Side-chain choices in a minibinder against a DUF1922 protein

The surface this binder covers on its target, a DUF1922 domain-containing protein from Methanomicrobiales, has two parts. Strands and loops present a tryptophan, a leucine and a histidine to helices 1 and 2 of the 66-residue binder. Beside them, the target's helices offer binder helix 3 a stretch of hydrophobic side chains mixed with acidic ones.

Target sequence: MFHVLRCPGCSTFTYVDRFERWKLCHVCGEVINAKRAPVYLDVRDYRDAEDVVVQLEEFLHAAGRDDLSREELETLRREYTQWLRLQNGDDSSL

Starting binder: SEARVERNLARYREVQRELGDPNPPENLRRLERRLRRIYLGEPPEEPPSFSAAIRRMFAAVLFGIQ

Structure prediction before any mutation:
Amino acid sequence: MFHVLRCPGCSTFTYVDRFERWKLCHVCGEVINAKRAPVYLDVRDYRDAEDVVVQLEEFLHAAGRDDLSREELETLRREYTQWLRLQNGDDSSL
Amino acid sequence: SEARVERNLARYREVQRELGDPNPPENLRRLERRLRRIYLGEPPEEPPSFSAAIRRMFAAVLFGIQ
Repeated sequence: MFHVLRCPGCSTFTYVDRFERWKLCHVCGEVINAKRAPVYLDVRDYRDAEDVVVQLEEFLHAAGRDDLSREELETLRREYTQWLRLQNGDDSSL
Repeated sequence: SEARVERNLARYREVQRELGDPNPPENLRRLERRLRRIYLGEPPEEPPSFSAAIRRMFAAVLFGIQ
């Protein structure tokens, strides 16, 4: 399980695994508190986390925006959950 | 640049000595791979298994589907 986070110092997106307590920001060098940073999305695989980070950065850059709206974030989380259910063939989230 | 990769790795080791790391070998390997992709343009080890799904999720976020 990985958490997609945002650096509080420079706003770059990054991720941590569920066991990490801190994350070094590769852009600004801030040590991110993994327990306090806002979680945008929980993903199961680090490759998925890397792709999500890239897509978030590209979307906000292309849109000229600083952040997602609450509704956009909720939609992103819902779509990822639905995709996971399709991969597992599991309807347990009803 | 390789200098950025090395600076980040050196900084990581410094912070790791002070704060600890539950999975030091694995976390260091992941960090190095990511830094090399970002700063040296190396290809990912393998592509994510759900790239099309992520693109669809972002289309839904933007306009409810494009």

All structures and binding outcomes here come from computation, and none has been measured.

1. In binder helix 1, Val15 rests against the target's Trp22 and Val31. Does V15L give better affinity than the starting design has? No, predicted affinity is poorer, and the edit is dropped. The mutant cannot be placed reliably on the target, so there are no contacts to explain why.

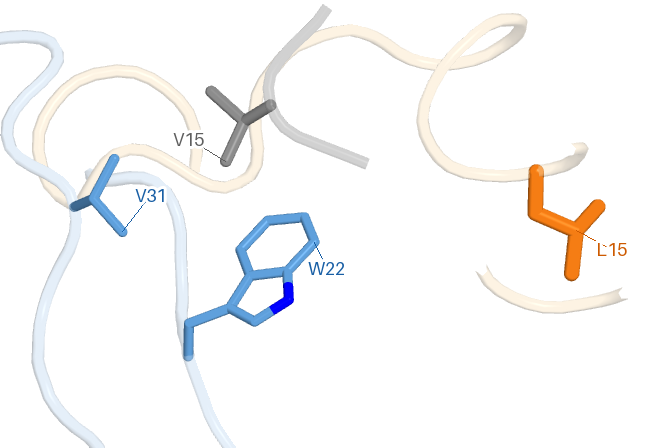
V15L laid onto the starting design's pose, with the old side chain gray, the new one orange and the target's Trp22 and Val31 blue. Dashes in these pictures mark polar contacts in a single prediction; the text counts only contacts that most of the models share.

2. Binder Leu31, in helix 2, has no consistent partner, and Ser49, in a loop, grazes the target's Asp48. True or false: L31Y with S49A would cost some binding. False; the mutant is predicted to gain binding and becomes the best design so far. Tyr31 lies against the target's Lys23 and Leu24 and hydrogen-bonds to the Leu24 backbone, while Ala49 still only grazes Asp48. Tyrosine's reach and hydroxyl offer a plausible explanation, though neither edit is tested alone.

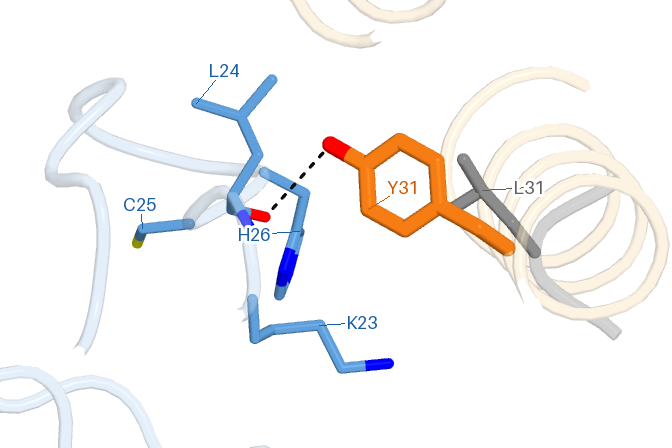
L31Y beside the target's Lys23, Leu24, Cys25 and His26.

3. Val61, in binder helix 3, touches the target's Thr75, Leu76 and Glu79. Can you tell whether V61I damages the interface? No damage is predicted; binding likely holds. Of those partners Ile61 keeps only Glu79, which suggests that the exact packing here matters little. Valine stays.

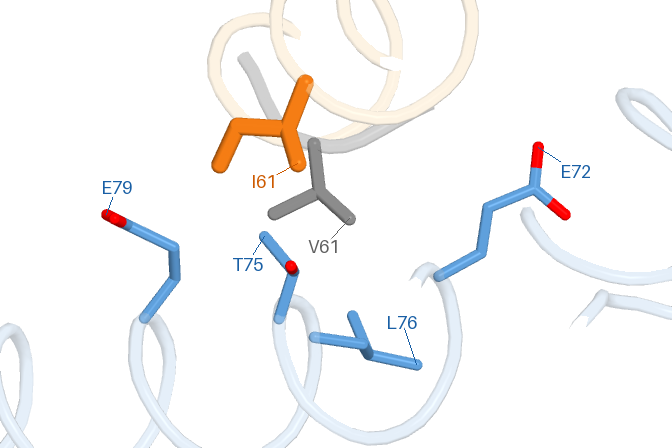
V61I with the target's Glu72, Thr75, Leu76 and Glu79.

4. Arg34, in binder helix 2, hydrogen-bonds to the target's Thr14, leans on Tyr15 and forms a salt bridge with Glu50. What does R34F do to binding? It leaves predicted binding about unchanged and is not adopted here. Phe34 meets the target's Tyr15, His26, Glu50 and Val53, so ring packing may make up for the lost polar bonds.

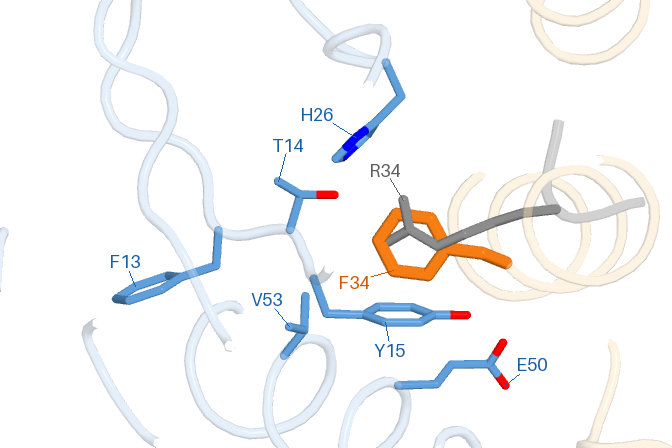
R34F among the target's Thr14, Tyr15, His26, Glu50 and Val53.

5. Binder Tyr12, in helix 1, covers the target's Trp22 and Leu24, while Ile54, in helix 3, meets the target's Asp48, Asp51 and Val52. Does the mutant with Y12E and I54V bind less or more avidly than the best design so far? Less avidly, by prediction, so both edits are dropped. Glu12 keeps only Trp22, and Val54 scarcely reaches Val52. Both edits remove hydrophobic surface, and either could be responsible.

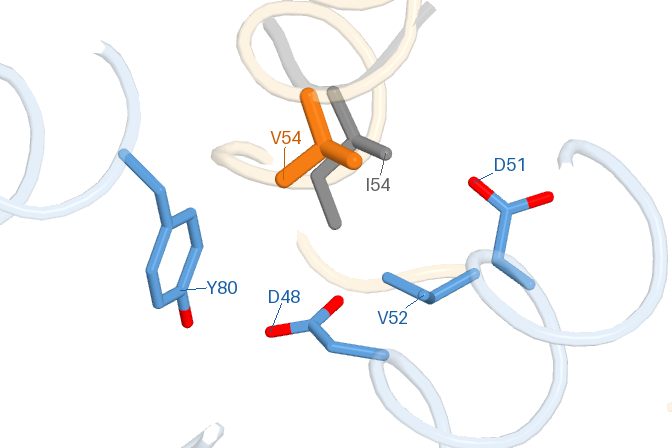
I54V near the target's Asp48, Asp51, Val52 and Tyr80.

6. With L31Y and S49A in place, binder Val15 still touches the target's Trp22 and Val31. Does V15L give better affinity than the best design so far has? Yes, predicted affinity is better, and the edit is kept. Leu15 holds both partners and adds the target's Leu24. Binder Tyr31 also touches Leu24 and may steady that patch for the longer side chain, which could explain the contrast with mutant 1.

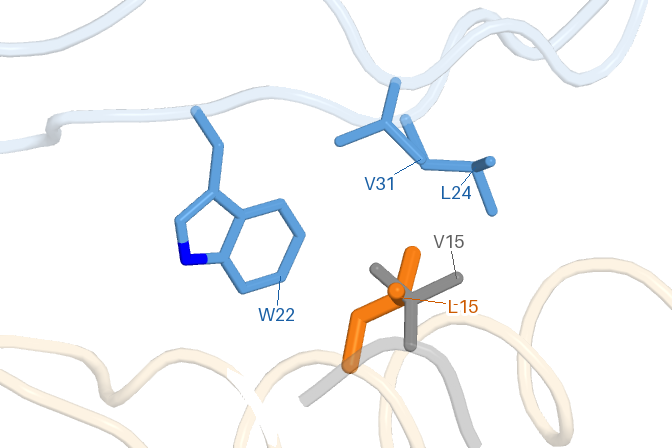
V15L with the target's Trp22, Leu24 and Val31.

7. Binder Tyr12 now hydrogen-bonds to the target's Lys23 as well as covering Trp22 and Leu24. True or false: Y12L would cost some binding. True; the predicted loss is large, and tyrosine stays. Leu12 still touches Trp22 and Leu24 but cannot make the hydrogen bond. Hydrophobic contact alone seems insufficient here, and the broad ring, its hydroxyl or both probably matter.

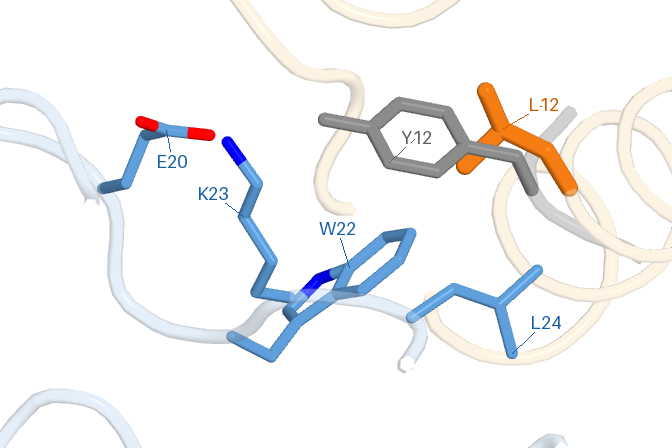
Y12L beside the target's Glu20, Trp22, Lys23 and Leu24.

8. Binder Leu15 contacts the target's Trp22, Leu24 and Val31, and Phe50, in binder helix 3, rests on the target's Trp83. Would you say that L15V with F50R damages the interface? No, binding is expected to hold, though neither edit is carried forward. Val15 gives up Leu24, while Arg50 keeps Trp83 and forms a salt bridge with the target's Asp48. Given mutant 6, a gain from the arginine may offset a loss at position 15.

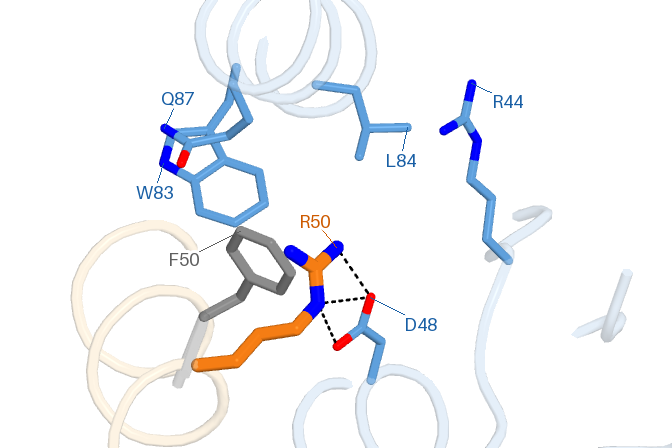
F50R with the target's Asp48, Trp83 and nearby residues.

9. Leu62, in binder helix 3, lies against the target's Phe59. How does L62E affect binding? Computed binding is essentially unchanged, and leucine stays. Glu62 finds no lasting partner, so this end of the helix probably contributes little in this design.

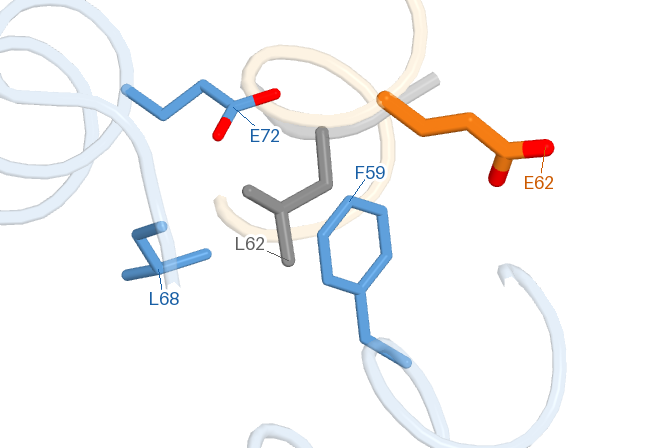
L62E near the target's Phe59, Leu68 and Glu72.

10. Binder Arg34 now hydrogen-bonds to the target's Thr14, His26 and Phe13 backbone and leans on Tyr15, while binder Ile54 touches the target's Asp48 and Trp83. With R34F and I54L, is the target bound less or more avidly? More avidly, according to the prediction, and both edits are kept. Phe34 sits against the target's Tyr15, His26 and Val53, and Leu54 against its Val52 and Gln55. R34F alone is neutral in mutant 4, so leucine's different branching may be what helps, but the background has changed and the edits could act together.

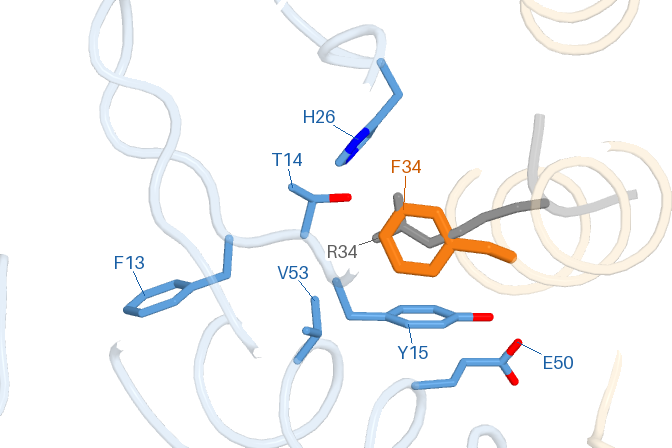
R34F with the target's Phe13, Thr14, Tyr15, His26 and Val53.

11. In binder helix 1, Asn8 touches the target's His26 and hydrogen-bonds to its backbone, and Arg11 lies along the target's Leu24. Do N8S and R11K together improve affinity? No, predicted affinity is about equal, and neither is kept. Ser8 only brushes Leu24, while Lys11 maintains contact with it. The asparagine's hydrogen bond appears dispensable, and lysine's hydrocarbon stem probably stands in for arginine's.

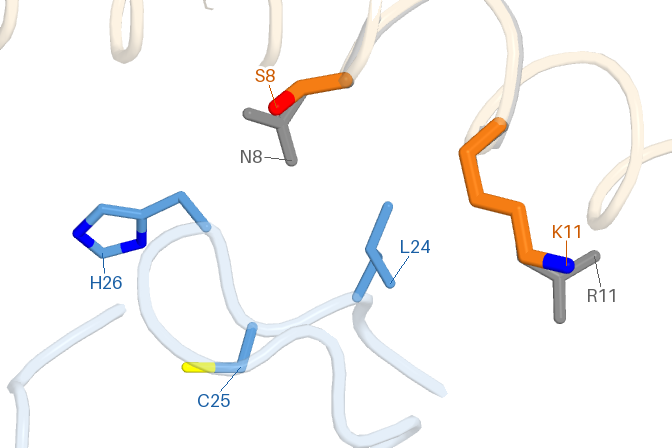
N8S and R11K beside the target's Leu24, Cys25 and His26.

12. In binder helix 2, Arg30 lies against the target's Phe2 and Tyr46 and pairs with Asp17. Binder Arg37 touches the target's Val54 and pairs with Glu50 and Asp51. True or false: R30S with R37T would cost some binding. True, modelled binding falls, and both arginines stay. Ser30 just skims the target's Tyr15, and Thr37 its Glu50. Short, neutral side chains give up both salt bridges and packing, the likely cause, though each edit's share is unknown.

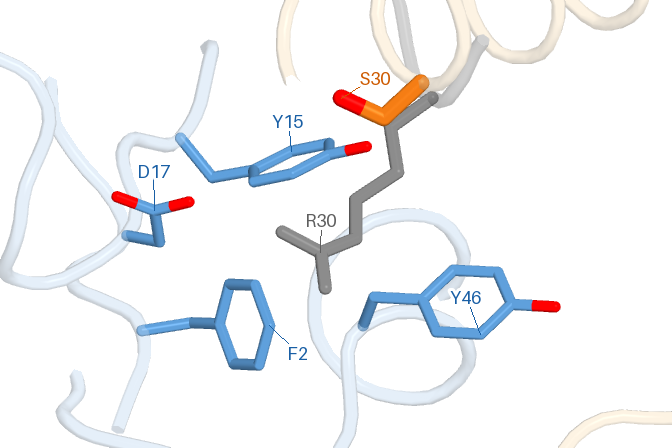
R30S among the target's Phe2, Tyr15, Asp17 and Tyr46.

13. Binder Phe34 sits against the target's Tyr15, His26 and Val53. Can you tell whether F34W damages the interface? It likely does: predicted binding suffers greatly, and phenylalanine stays. Trp34 keeps those partners and adds the target's Thr14 and Glu50, while binder Tyr12 loses its hydrogen bond to the target's Lys23. The contacts alone do not explain so large a loss. The rigid double ring may fit poorly where phenylalanine or a flexible arginine is accommodated.

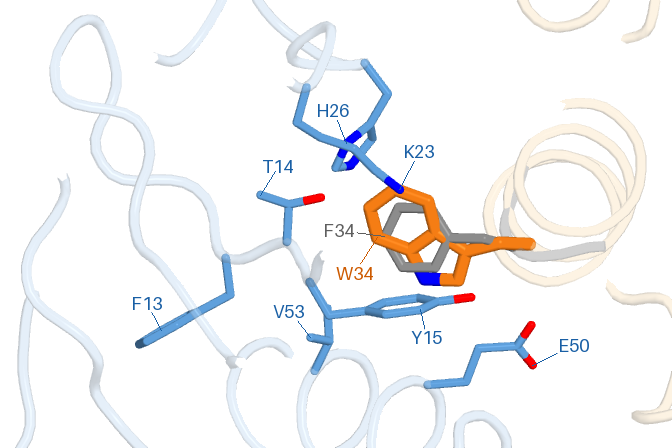
F34W with the target's Thr14, Tyr15, Lys23, His26, Glu50 and Val53.

14. Binder Arg30 combines packing against the target's Phe2 and Tyr46 with a salt bridge to Asp17. What does R30Y do to binding? It impairs predicted binding and is dropped. Tyr30 keeps both aromatic partners and makes a backbone hydrogen bond with the target's Tyr15, but the salt bridge is gone. Together with mutant 12, this suggests that the positive charge matters.

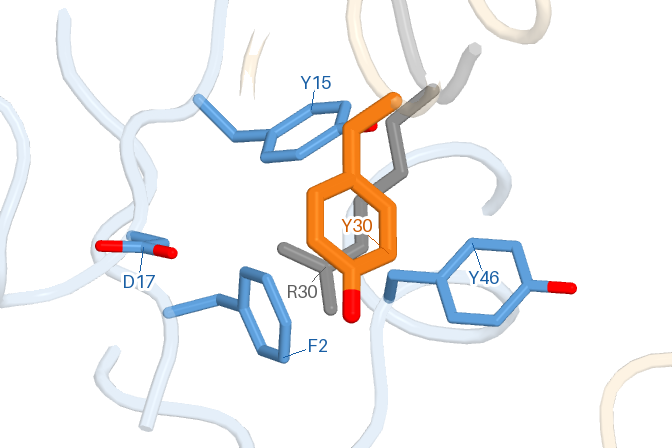
R30Y beside the target's Phe2, Tyr15, Asp17 and Tyr46.

15. Binder Asn8 touches the target's His26 and hydrogen-bonds to its backbone. Does the N8L mutant bind less or more avidly than the best design so far? It is predicted to bind about as avidly, so asparagine stays. Leu8 rests on the target's Leu24 and His26 without the hydrogen bond. As in mutant 11, the position seems tolerant.

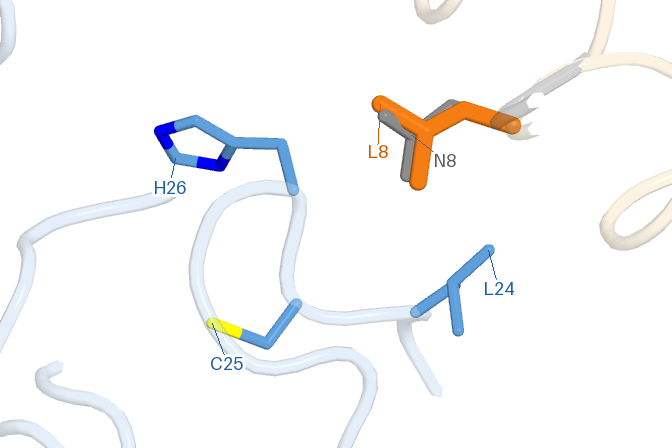
N8L near the target's Leu24, Cys25 and His26.

16. Phe58, in binder helix 3, presses against the target's Gln55, Leu56 and Phe59. Does F58L give better affinity than the best design so far has? Yes, computed affinity is better, and the edit is kept. Leu58 has the same partners, so the gain may reflect an easier fit for a smaller, more flexible side chain. Distant contacts also shift, leaving the cause uncertain: binder Asp21 gains a salt bridge with the target's Arg21, and binder Tyr12 loses its hydrogen bonds to the target's Glu20 and Lys23.

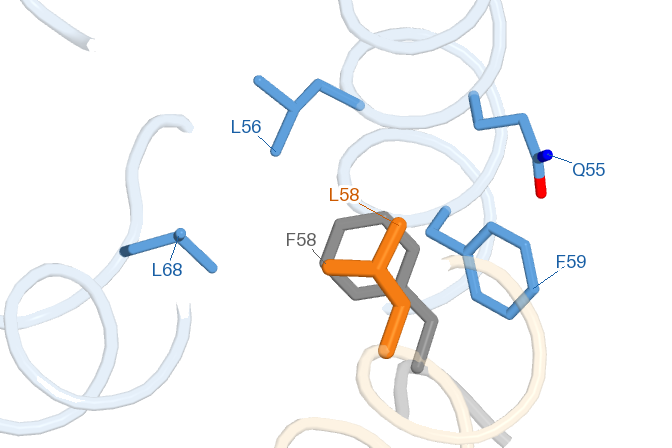
F58L with the target's Gln55, Leu56, Phe59 and Leu68.

Mutant 16 is the best design overall. It carries V15L, L31Y, R34F, S49A, I54L and F58L, has a confidently modelled interface, and is predicted to bind far better than the starting design.

Final binder: SEARVERNLARYRELQRELGDPNPPENLRRYERFLRRIYLGEPPEEPPAFSAALRRMLAAVLFGIQ

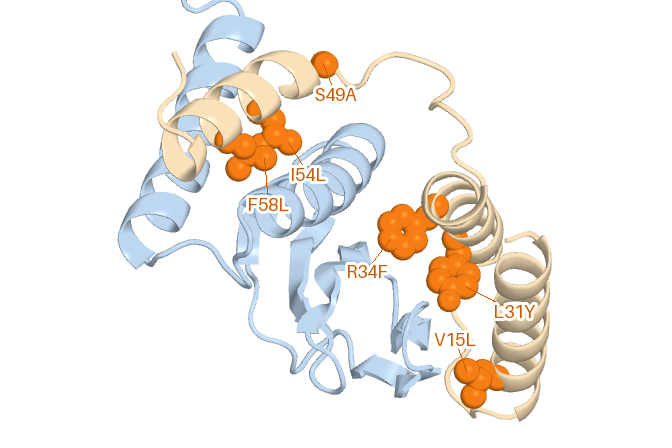
The whole final complex, with the target pale blue, the binder pale orange and the side chains that differ from the start as orange spheres.

Around the target's Trp22 and Leu24, the predictions favor tyrosine at binder position 12, tyrosine at 31 (tested only with Ala49) and, once those are present, leucine at 15. The best design lacks Tyr12's hydrogen bonds, so its ring may matter more than its hydroxyl. Along binder helix 2, they favor arginine at 30, facing the target's Asp17, and possibly at 37, facing its Glu50 and Asp51. Phenylalanine suits position 34, though alone it only matches arginine. Against the target's helices, they favor leucine at binder position 58 and, in company with Phe34, at 54.

Binder positions 8, 11, 61 and 62 tolerate the edits tried, and 50 appears to accept arginine. The predictions argue against removing the ring at 12, removing the charge at 30 or enlarging 34 to tryptophan, which touches more of the target yet is expected to bind much less well.